Design review of a minibinder against a PemK/MazF family toxin

The target was a type II toxin-antitoxin system PemK/MazF family toxin from Oceanobacillus.

Target sequence: MQPGYIYKLEFPYEDGQGSKNRPVLILVLSEDKGKALGLKITGTSRSNRIEIKNSPNSGLNKVSHVQFDRYAFFDNISKTPLGKLSADDMKEIVKHFSAYHDV

Starting binder sequence: DEEEELEEILKKAASASRQLIQAARQSPKAFRKAFKKAQRMFSELVDMSKKFANNKRFQKGSIKFLKFLLKHQIRLEELEEAEEEEEEEEEQ

Every structure and binding outcome described here was predicted by computation, and none was measured in an experiment.

The first trial made the replacement S43I in helix 2 of the binder, where the serine formed a hydrogen bond with target K35. Predicted affinity fell sharply, and the starting design remained the parent sequence. The variant could not be placed on the target with any certainty. Isoleucine has no hydroxyl to offer the lysine, and its branched side chain may also have crowded a site suited to something small and polar.

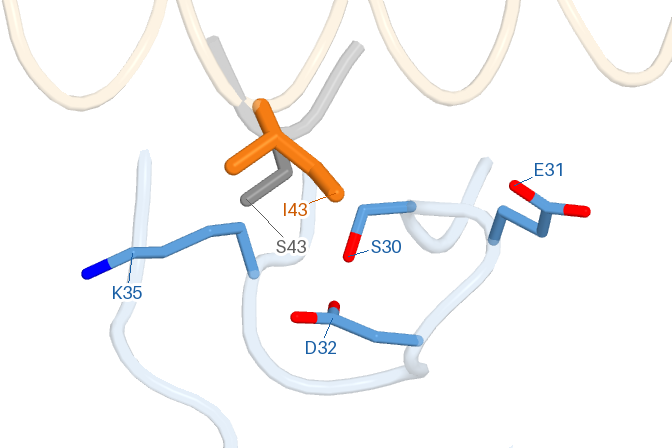
Binder replacement S43I beside target S30, E31, D32 and K35, with the old side chain in gray, the new one in orange and the target's residues in blue. Throughout, dashed lines are the polar contacts of just the one model drawn; the discussion ignores those that don't recur across predictions.

Trial 2 tested L70F in helix 3. The binder's leucine sat in a hydrophobic patch made of target L27, V28, V94 and F97. This variant was expected to be a far weaker binder and was dropped. No reliable bound structure emerged, but a plausible reading is that the patch had too little room for a rigid aromatic ring.

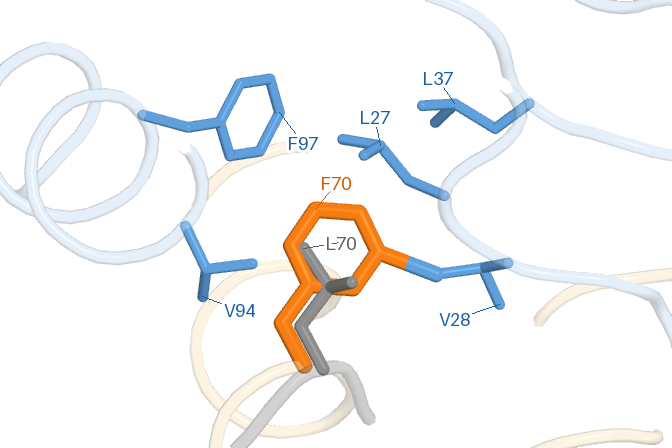
Binder replacement L70F among target L27, V28, L37, V94 and F97.

Trial 3 combined F42H+Q73W. Binder F42 lay across target V28, L29, S30, K35, A36, L37 and F73, while binder Q73 touched target P3 and hydrogen-bonded to the backbone of L27. The pair was predicted to diminish binding greatly and was not kept. The modelling again gave no dependable arrangement of the complex. Histidine may have been too polar for the phenylalanine's broad seat, or tryptophan too bulky for the glutamine's, and the trial could not separate the two.

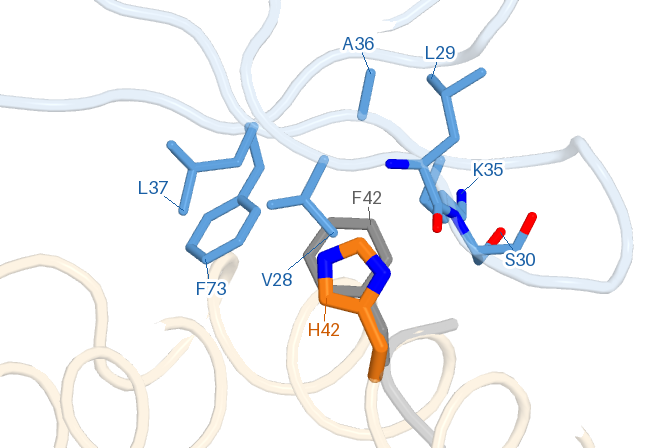
Binder replacement F42H with target V28, L29, S30, K35, A36, L37 and F73.

In trial 4, K60E reversed the charge of a helix 3 residue that only grazed target V103. Predicted affinity was essentially unchanged, so the parent sequence kept its lysine. The glutamate rested more fully against V103, but neither side chain had a charged partner, which probably explains the indifference.

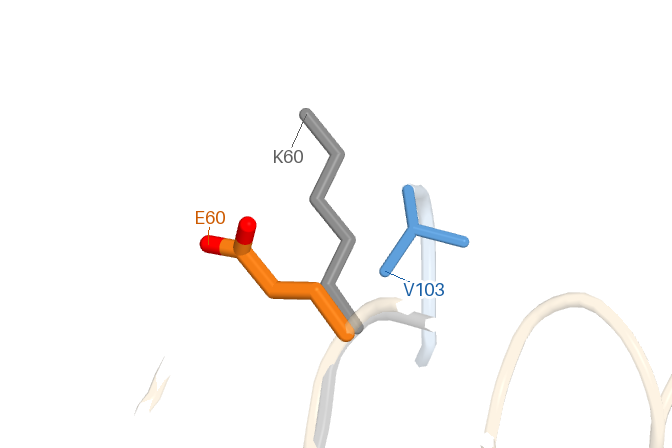
Binder replacement K60E next to target V103.

Trial 5 introduced I63Q in helix 3, where the isoleucine nestled among target Y71, F97, H101 and V103. The result was expected to be a weaker binder and was set aside. Glutamine made only glancing contact with target Y71 and Y100. Binder K67 also lost its hydrogen bonds to the backbone of target S98 and H101, and binder K50 lost its salt bridge to target D75. A polar amide was probably a poor match for this largely aromatic pocket, and its loose fit may have unsettled the neighbors.

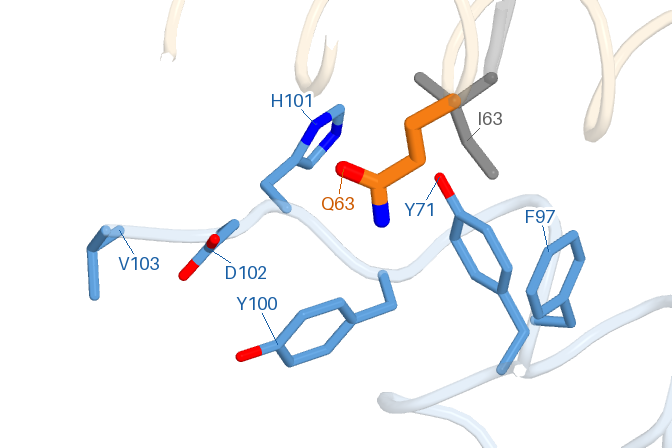
Binder replacement I63Q with target Y71, F97, Y100, H101, D102 and V103.

Trial 6 made I63M, changing the same isoleucine in its pocket of target Y71, F97, H101 and V103. Predicted affinity rose, and the variant became the parent sequence. Methionine touched the same target residues as isoleucine had. The likely gain lay in fit: a longer, unbranched side chain can adapt to the surrounding rings while keeping the hydrophobic character that glutamine lacked.

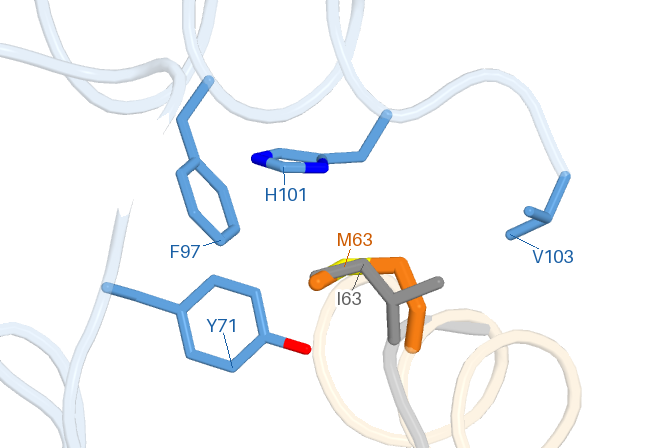
Binder replacement I63M among target Y71, F97, H101 and V103.

Trial 7 placed E77M farther along helix 3, at a glutamate with no persistent contact with the target. The replacement was predicted to boost binding and was carried forward alongside I63M. The methionine had no consistent partner in this model either, but binder I74, a turn away, gained contacts with target M90 and K91. The benefit may have been indirect, with a nonpolar neighbor letting this stretch of helix settle closer to the target.

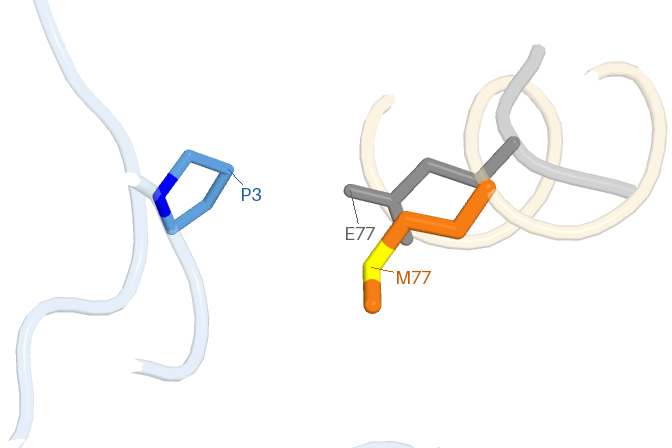
Binder replacement E77M with target P3.

Trial 8 tested S49Q in helix 2, where the serine of the parent sequence just brushed target F73. Predicted affinity fell, and the serine stayed. Glutamine made fuller contact with F73 and binder L66 reached target V28 and F97, while binder K67 no longer lay against target H101. These changes did not clearly explain the loss, though the longer side chain may have nudged the helices out of their preferred position.

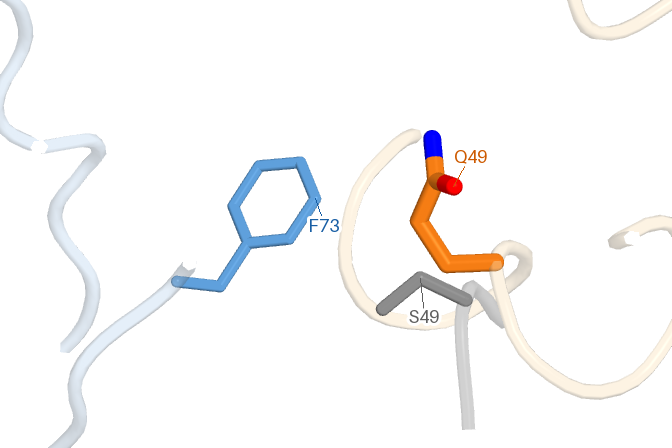
Binder replacement S49Q beside target F73.

In trial 9 the replacement was K50D, also in helix 2. This lysine had paired with target D75 in the starting design but had no lasting contact in the current parent sequence. The variant was expected to be a much weaker binder and was discarded. Aspartate found no partner, and although helix 3 picked up some contacts, helix 2 lost the salt bridge from binder R40 to target E31, the hydrogen bond from binder S43 to target K35 and the contact of binder F42 with target L37. Added negative charge in the region of binder D47 and target D75 may have pushed the helix aside.

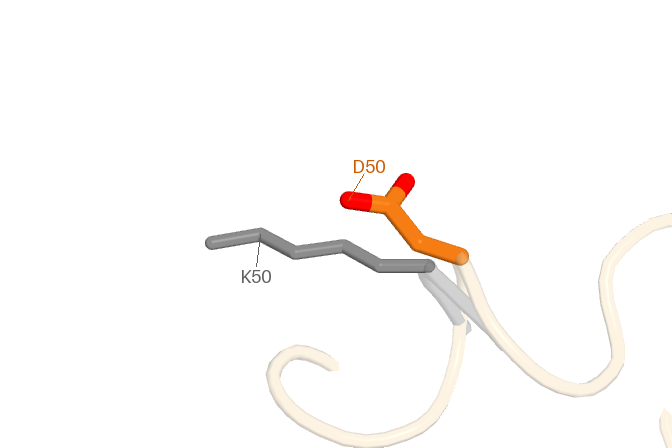
Binder replacement K50D, with the old binder laid onto the new pose and no target residue near enough to be drawn.

Trial 10 paired K36R+E84A. Binder K36, in helix 2, leaned on target E31, whereas binder E84, in helix 3, had no regular contact with the target. Together the replacements were predicted to boost binding, and both entered the parent sequence. Arginine kept the contact with E31, alanine stayed out of the interface, and binder Q73 gained a contact with target V28. The broad charged head of arginine may have suited the acidic loop, or alanine may have steadied a helix crowded with glutamates, but neither was tested alone.

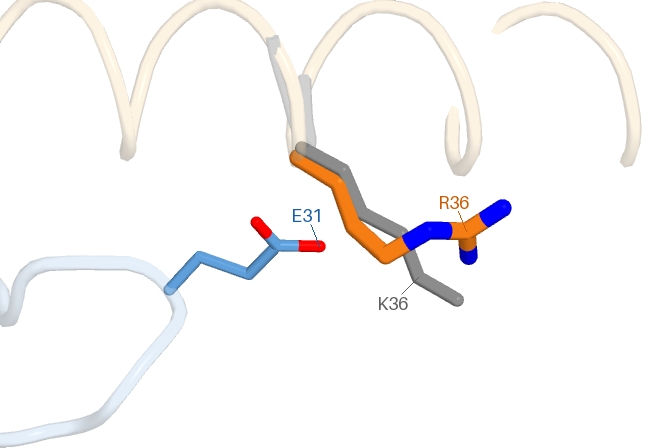
Binder replacement K36R next to target E31.

Trial 11 made R40S in helix 2, where the arginine lay against target E31 and formed a salt bridge with it. There was a large fall in predicted affinity, and the arginine was retained. Serine merely skimmed target D32. Despite some new contacts along helix 3, binder F42 lost touch with target K35 and A36, and binder S43 lost its hydrogen bond to K35. The long, positive side chain probably served as an anchor that held the adjoining part of helix 2 in place.

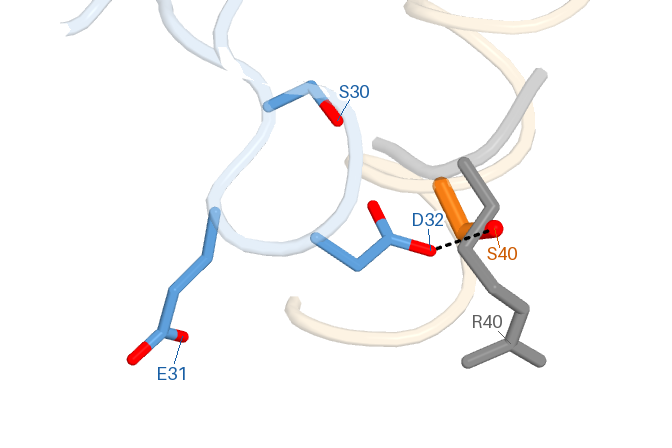
Binder replacement R40S with target S30, E31 and D32.

Trial 12 tested L70M at the helix 3 leucine, which now touched target L27, V28, L37, V94 and F97. The replacement was predicted to diminish binding and was not adopted. Methionine reached the same target residues, but binder L66 shifted from target F73 to L37, binder S49 left target F73, and binder K64 left target V103. Taken with L70F, this suggested that the patch favored the compact, branched shape of leucine, and that being hydrophobic was not enough.

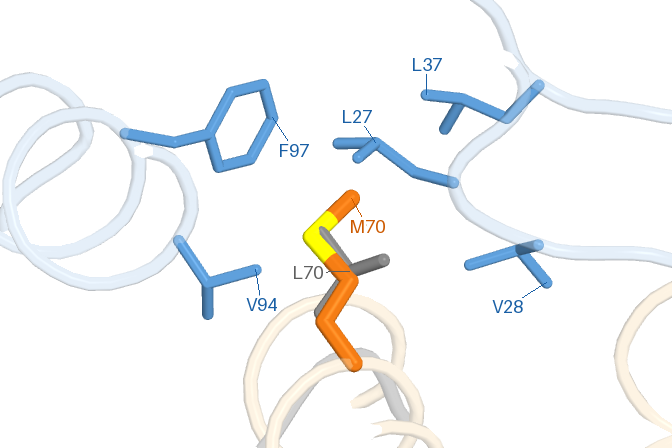
Binder replacement L70M among target L27, V28, L37, V94 and F97.

Trial 13 changed both interface helices with Q39R+L66I. Binder Q39 hydrogen-bonded to the backbone of target L29 and touched S30 and E31, and binder L66 rested on target Y71 and F73. Predicted affinity fell steeply, leaving the parent sequence as it was. The new arginine gave up the backbone bond and formed a salt bridge with target E31, while binder R40 lost its own. Isoleucine kept target F73 but exchanged Y71 for L37. Competition between arginines for E31 and altered packing at position 66 were both plausible causes, and their shares remained unknown.

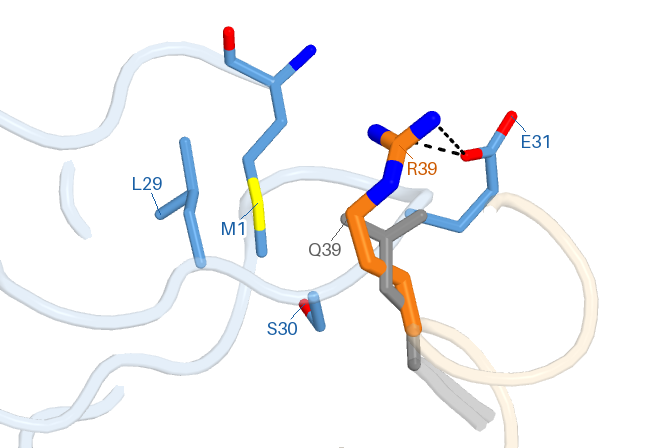
Binder replacement Q39R with target M1, L29, S30 and E31.

Trial 14 made I9L in helix 1, at a residue with no sustained target contact. The variant was expected to bind about as well as the parent sequence and was not carried forward. Leucine also stayed clear of the target, as seemed reasonable for a conservative exchange away from the binding face.

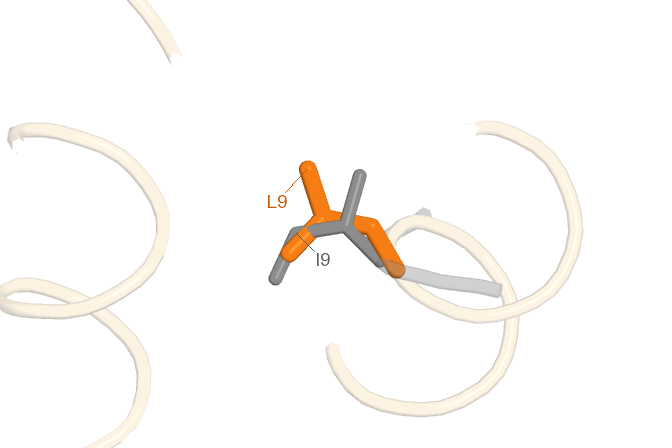
Binder replacement I9L, with no target residue close enough to be drawn.

Trial 15 combined R36L+M63F. Binder R36 touched target E31, and binder M63 occupied the pocket of target Y71, F97, H101 and V103. This design was expected to be a far weaker binder, and neither replacement was kept. Leucine still touched E31 but offered it no positive charge. Phenylalanine held only Y71 and F97, while binder K64 lost target V103 and binder K67 lost both its packing and its backbone hydrogen bond with target H101. The stiff ring may have displaced the target's C-terminal tail, although the missing charge at position 36 could also have contributed.

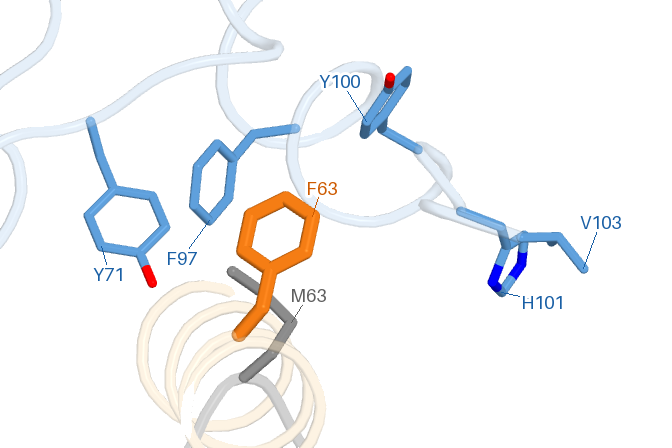
Binder replacement M63F with target Y71, F97, Y100, H101 and V103.

Trial 16 introduced A13M in helix 1, where the alanine made no stable contact with the target. Predicted affinity held about level, and the parent sequence was unchanged. Methionine did not engage the target either. Binder L45 gained a contact with target F73, apparently too minor an adjustment to matter.

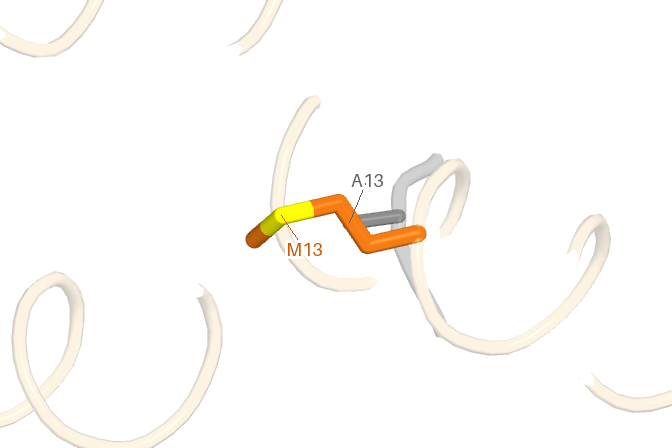
Binder replacement A13M, with no target residue within drawing range.

The best design overall was the one from trial 10, which carried K36R+I63M+E77M+E84A. It was expected to be a far stronger binder than the starting design, and its interface was modelled with confidence. In that model, binder M77 lay against target M90.

Final binder sequence: DEEEELEEILKKAASASRQLIQAARQSPKAFRKAFRKAQRMFSELVDMSKKFANNKRFQKGSMKFLKFLLKHQIRLMELEEAEAEEEEEEEQ

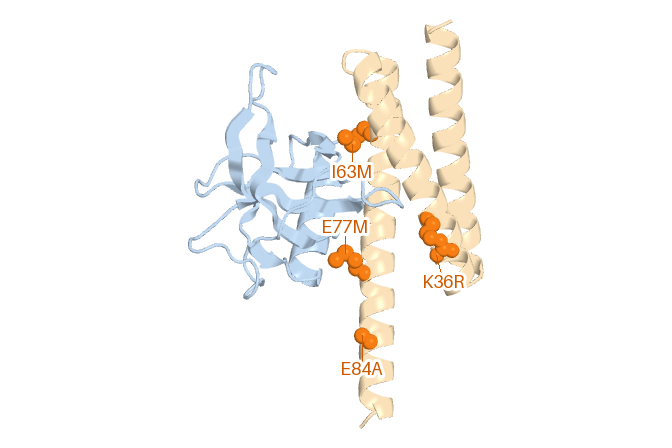
The whole final complex, with the target in pale blue, the binder in pale orange and the side chains that differ from the start as orange spheres.

Overall, the predictions favored a binder that laid helices 2 and 3 over the target's hydrophobic surface with closely fitting side chains. Leucine was preferred at binder position 70, against target L27, V28, L37, V94 and F97, and flexible, nonpolar methionine at position 63, among target Y71, F97, H101 and V103. Binder F42 and L66 completed this center, though each was changed only as part of a pair. At its edge, methionine was favored over glutamate at position 77, near the place where binder I74 met target M90, K91 and V94. On the polar side, the favored design faced target E31 with binder R40 and R36, offered target K35 the small hydroxyl of S43 and the charge of D47, and used binder Q39 and K67 to hydrogen-bond to the target's backbone.

The predictions argued against phenylalanine or methionine at binder position 70, glutamine at 63, larger side chains in place of S43 and S49, a short neutral residue at 40 and an acid at 50. They also disfavored F42H+Q73W, Q39R+L66I and R36L+M63F as pairs. The replacements tried at binder positions 9, 13 and 60 made little difference to predicted affinity, which depended much more on a snug hydrophobic center and on keeping the polar links to target E31 and K35.